Researcher: The target is a bacterial protein with a 4'-phosphopantetheinyl transferase domain: MQEGSKPHGHRLLEAMREEHAFTSLSHSGGLVAVAGADAAVGIDIEAMRPGRRWAEIARRTWGSTPAGEAEFYEKWTLHEALFKARGEGLEAGTDGWLTAALDVPPGYAGSVVLSVVLSVGDP

The starting minibinder is: MPPRGVDVVIFMEDTDDPDVVPFRIELLSLDDGRIRRARAARFRVPAEDLVEALREAIRALRRAR

Structure prediction before any mutation:
């Protein structure tokens, strides 16, 4: 398990866990992204693949048809990042979360999400 | 008031030299729903040193705030 299927991304995830209460990791097509934060966090990256039935996936997953492939991957990575962080994807909306697109190489898409919880007590 | 943010590491796997990992660490902040304040460091380190390099970068960032 660990030798062939745990590259540098998992080593970095373990190190991020030492410094952050919440972490998330995503791997696609040779690209690796790891996030760490002091609130619930999710990260997702996707290699854009030809032939994927993105319109069908979008309708089934969050109930609308994207304008094109770029919008599909933007929403798909956002959906996956939210699901990883909170157990529900884009269908539950983004209220209570900050979201951002990641700067990733051409041919990839990525999103990161962070819970926005106002603490009125001691941390 | 500590700034809200997320630390993000993004790298492409390198299969040409298993002893040295060229990668990039971006220590990012989310501000106003966007990634606005970025601190980026680029590393080319032996594979055994990359985790320690990340730990040092994270600690330095947190001390600076």

Where do they meet?

Modeller: The binder's first strand pairs with the target's strand along G30 to G36. Its helix lies against the target's helix, near R11, L12, M16, E18 and E19, while binder L30 and I35 reach the target's L98, A100 and L114. All structures and binding outcomes here come from computation rather than measurement.

Researcher: What do the binder substitutions T15→S and V51→E do?

Modeller: Computed binding goes up, making this the working design. Binder V51 only rested against the target's R11; E51 adds a salt bridge to it and touches A15. Loop position 15 has no steady contact either way, so charge pairing is the likelier cause, though this candidate cannot separate the substitutions.

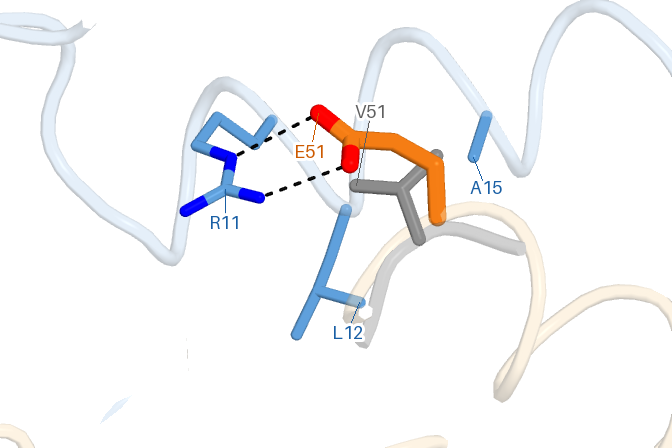
V51→E beside the target's R11, L12 and A15, with the old side chain gray, the new one orange and target residues blue. These views use one predicted model apiece and draw its polar contacts as dashes; the text goes by what most predictions agree on, which may be fewer bonds.

Researcher: And V9→F with R55→H?

Modeller: Computed binding stays about level, so neither is kept. F9, like valine, touches the target's M16 and bonds to V34 through its backbone. In the binder's helix, H55 trades a salt bridge with target E18 for hydrogen bonds to E18 and E19, perhaps an even exchange.

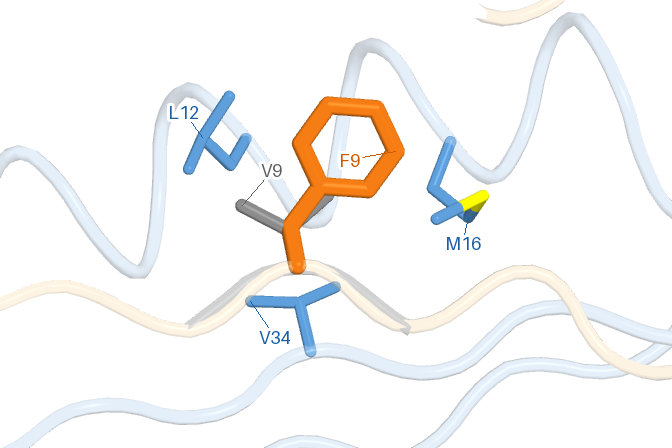
V9→F with the target's L12, M16 and V34.

Researcher: What about P18→L and R24→S?

Modeller: They are predicted to impair binding. R24, on the binder's second strand, hydrogen-bonded to the backbone of target D103, which serine seems too short to reach. Loop residue 18 also loses its faint touch on target H8, so either could be responsible.

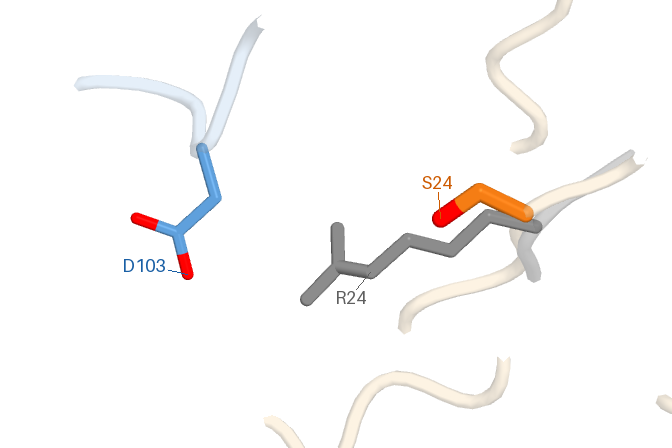
R24→S with the target's D103.

Researcher: How does F11→M fare?

Modeller: Computed binding hardly moves, and phenylalanine stays. Methionine keeps this strand position's backbone bond to target V32 and its packing against H8, L12 and V32, losing G9. A flexible hydrophobic chain apparently serves as well as a ring here.

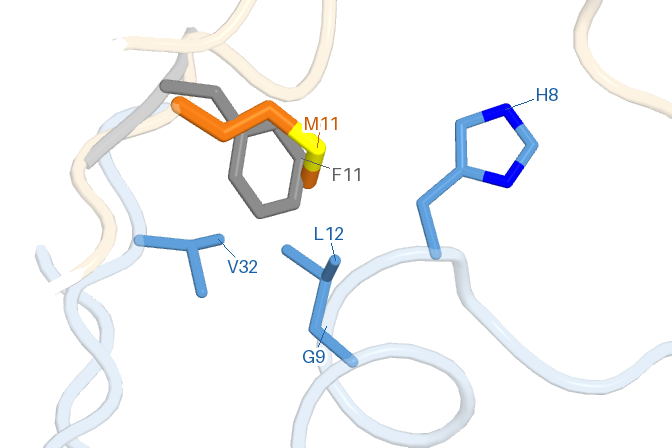
F11→M among the target's H8, G9, L12 and V32.

Researcher: Suppose A47→W, just before the binder's helix?

Modeller: Computed binding goes down. Alanine's backbone hydrogen-bonded to the target's R11. Tryptophan loses that bond and leans on target H8, while binder V21 and L50 come away from H8. The large ring probably crowds its neighbours out.

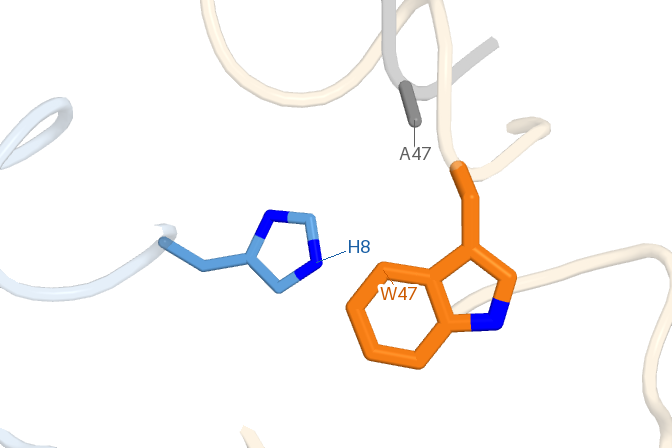
A47→W with the target's H8.

Researcher: What happens with V20→I?

Modeller: Binding is predicted to be essentially unchanged, so the working design stands. Neither side chain at this second-strand position steadily touches the target.

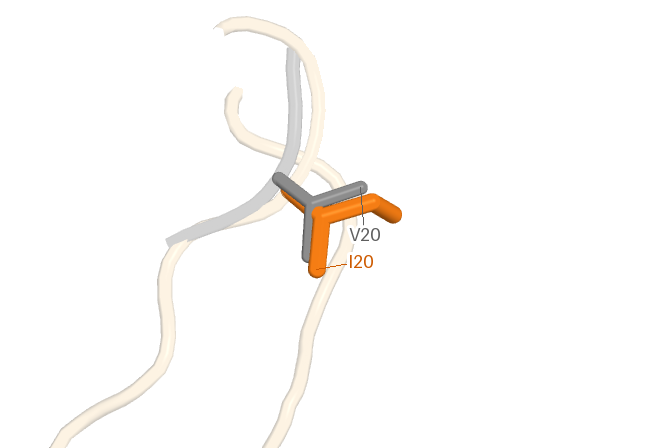
V20→I, with no target residue close enough to draw.

Researcher: And E13→F, in the loop after the first strand?

Modeller: It is predicted to impair binding. The backbone bond to target G30 survives, but the side chain leaves V32 for G4 and H8. That new packing may be a poor replacement, though the contacts give no clear reason.

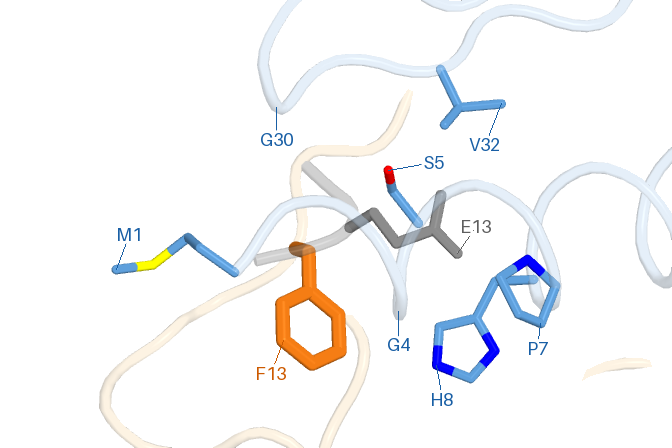
E13→F near the target's G4, H8, G30 and V32.

Researcher: What of V21→H with R37→M?

Modeller: Computed binding goes down. Binder V21 sat against target H8, and R37, on the third strand, grazed D103; neither replacement holds a contact. Binder A47 and L50 also lose the target's R11, suggesting a loosened helix interface that cannot be assigned to either substitution.

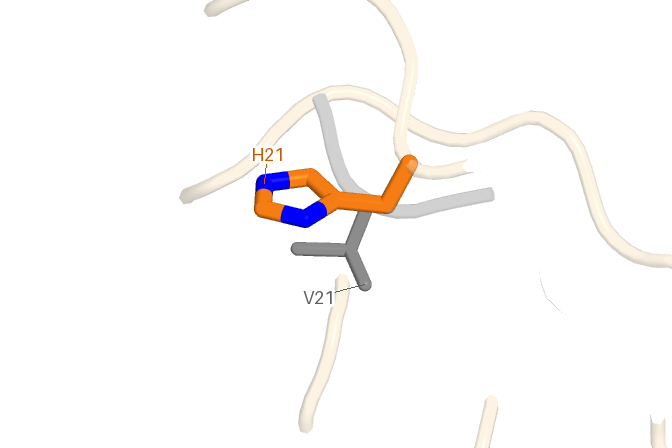
V21→H, with the old binder laid onto the new pose and no target residue close enough to draw.

Researcher: How about V9→Y and E51→F?

Modeller: This candidate is predicted to impair binding. Y9 keeps valine's contacts and adds target L12. F51 still lies against the target's R11 and A15 but cannot form the salt bridge. That loss is plausibly the cost, although the tyrosine may contribute.

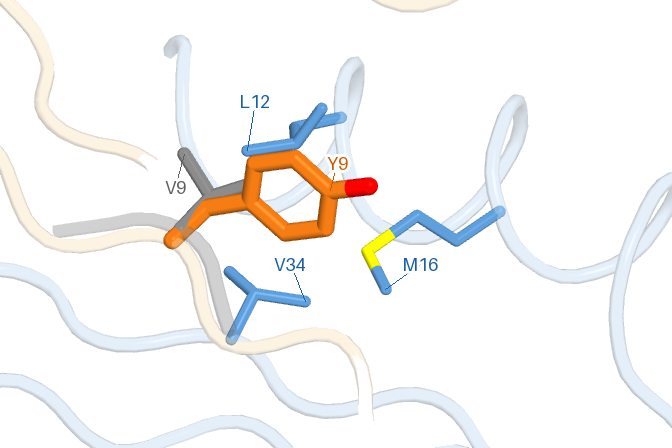
V9→Y with the target's L12, M16 and V34.

Researcher: And E48→I with R62→A?

Modeller: Computed binding goes down. Binder E48 loses its marginal contact with target R11. Late in the binder's helix, A62 merely touches target E19, where arginine hydrogen-bonded to H20. Both remove a charge near an opposite one, which may explain the drop.

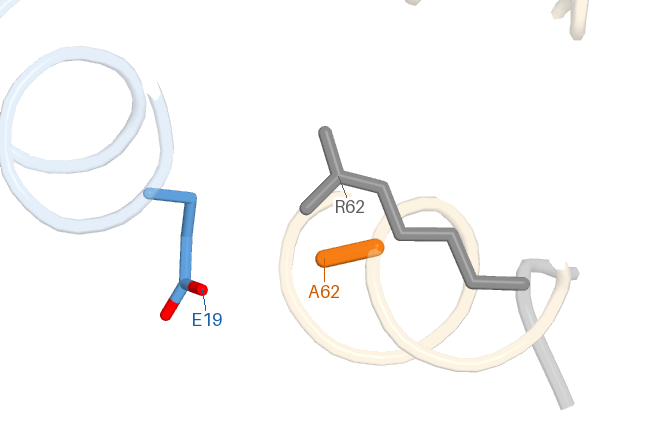
R62→A by the target's E19, with the old binder laid onto the new pose.

Researcher: What do M12→Q and I35→L give?

Modeller: Together they are predicted to improve binding, and both join the working design. On the first strand, Q12 keeps the target's L31 but lets go of G30. On the third, L35 retains target L98 and A100 and exchanges T99 for L114. Leucine may fit that hydrophobic patch better, but its share is not isolated.

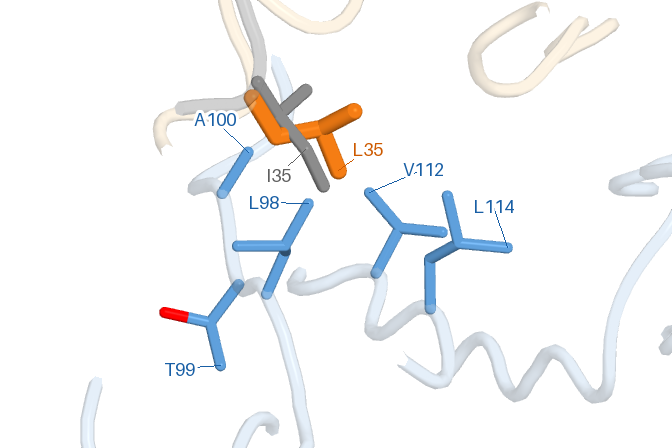
I35→L with the target's L98, T99, A100, V112 and L114.

Researcher: What about R4→Y and R37→W?

Modeller: Computed binding goes down sharply. Near the binder's N-terminus, Y4 packs against target L118, whereas arginine brushed D38. W37 loses arginine's light contact with target A101 to D103. Removing positive charges near aspartates could matter, but such faint contacts hardly explain so large a fall.

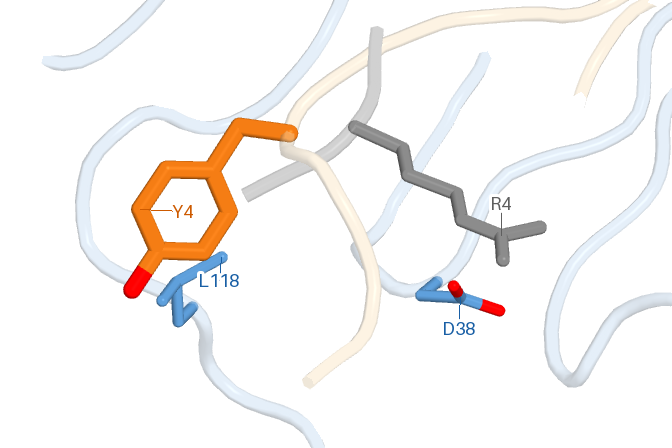
R4→Y with the target's D38 and L118.

Researcher: And E51→V alone?

Modeller: The reversal is predicted to impair binding. Valine still touches the target's R11, but the salt bridge and the A15 contact disappear. This isolates glutamate's benefit, most likely from pairing with the arginine.

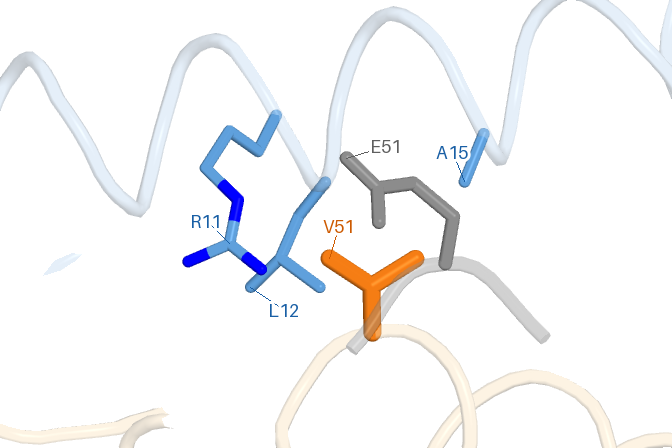
E51→V beside the target's R11, L12 and A15.

Researcher: How do I10→V and V21→A fare?

Modeller: Computed binding goes down steeply. In the first strand, V10 still meets the target's L31, but A21 no longer reaches H8, and several helix contacts rearrange. Trimming both side chains may also weaken the binder's own packing; neither can be singled out.

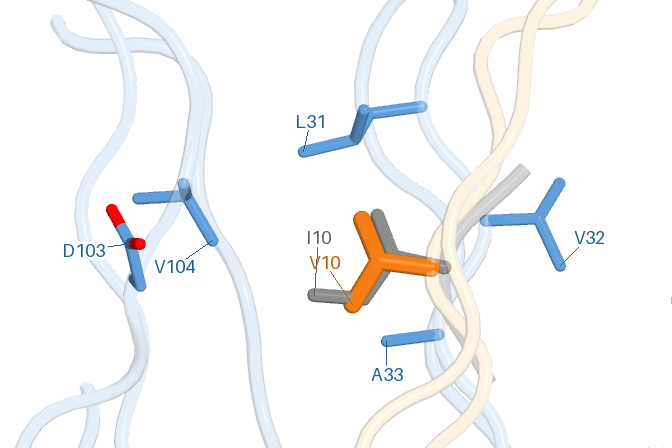
I10→V near the target's L31, V32, A33, D103 and V104.

Researcher: What about P18→Q with E51→K?

Modeller: They are predicted to impair binding. Binder Q18 loses proline's slight touch on target H8. K51 abandons the target's R11, whose charge it shares, and pairs with E18 instead. That bridge apparently does not compensate, though the proline's loss may also count.

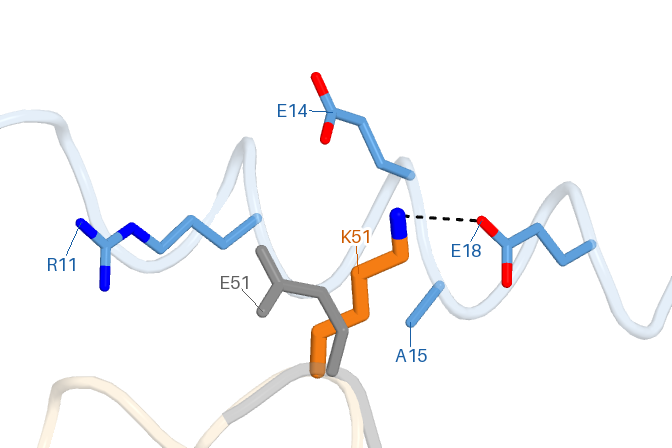
E51→K with the target's R11, E14, A15 and E18.

Researcher: And D7→V, in the first strand?

Modeller: Computed binding goes up, and the working design takes it. Aspartate hydrogen-bonded to the target's H20 and paired with G36 through its backbone. Valine packs against target L114 instead, and the pose shifts: binder V8 takes over H20 and the G36 pairing, and meets M16. The strand seems to slide by one residue, letting hydrophobic side chains cover both surfaces.

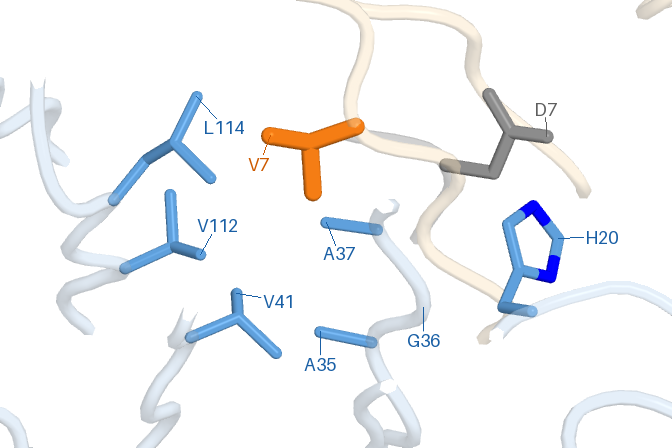
D7→V near the target's H20, G36, V41, V112 and L114.

Researcher: What do V7→S and S15→H do?

Modeller: They are predicted to impair binding severely. Binder S7 leaves target L114 and takes up the old bonds to H20 and G36, displacing V8 as the pose shifts. Binder H15, like serine, has no steady contact. A polar residue at 7 probably favors the earlier strand alignment, though histidine's part is unknown.

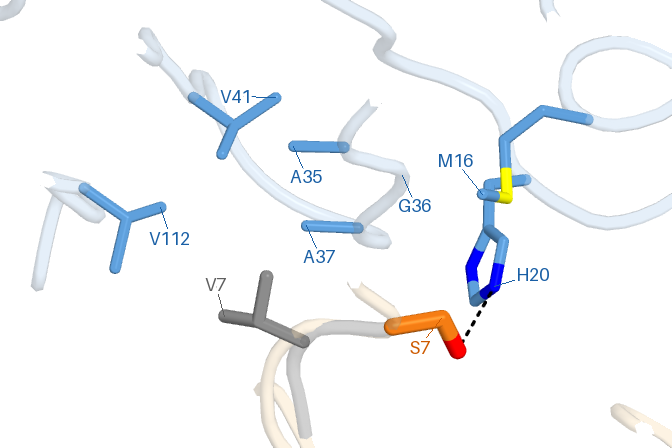
V7→S near the target's M16, H20, G36 and V41.

Researcher: Which design comes out best overall?

Modeller: The one carrying D7→V, M12→Q, T15→S, I35→L and V51→E. Its computed binding is far above the start's, with a confidently predicted interface: MPPRGVVVVIFQEDSDDPDVVPFRIELLSLDDGRLRRARAARFRVPAEDLEEALREAIRALRRAR

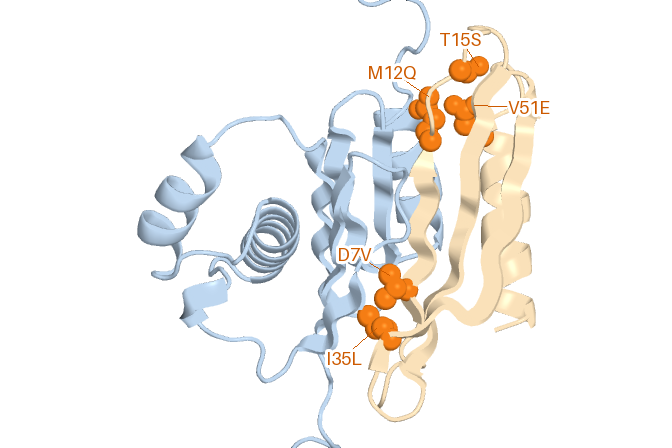
The final complex, with the target pale blue, the binder pale orange and side chains that differ from the start as orange spheres.

Researcher: What does this target want from a binder?

Modeller: The predictions favor a strand whose V8, I10 and Q12 pair through the backbone with the target's G36, V34 and V32. Hydrophobic side chains flank it: binder V8 and I10 against target M16, F11 against L31 and L102, and V7 and L35 against L114.

On the binder's helix, they favor glutamate at 51 for the target's R11, with L50, L54 and I58 supplying hydrophobic packing. Binder arginines 55, 59 and 62 complement target E18 and E19, while R24 and R37 meet D103, though none is tested alone.

They disfavor aspartate at binder position 7, valine at 51, tryptophan at 47 and phenylalanine at 13. On evidence from paired substitutions only, they also argue against serine at 7, phenylalanine or lysine at 51, and replacing V21 or R37.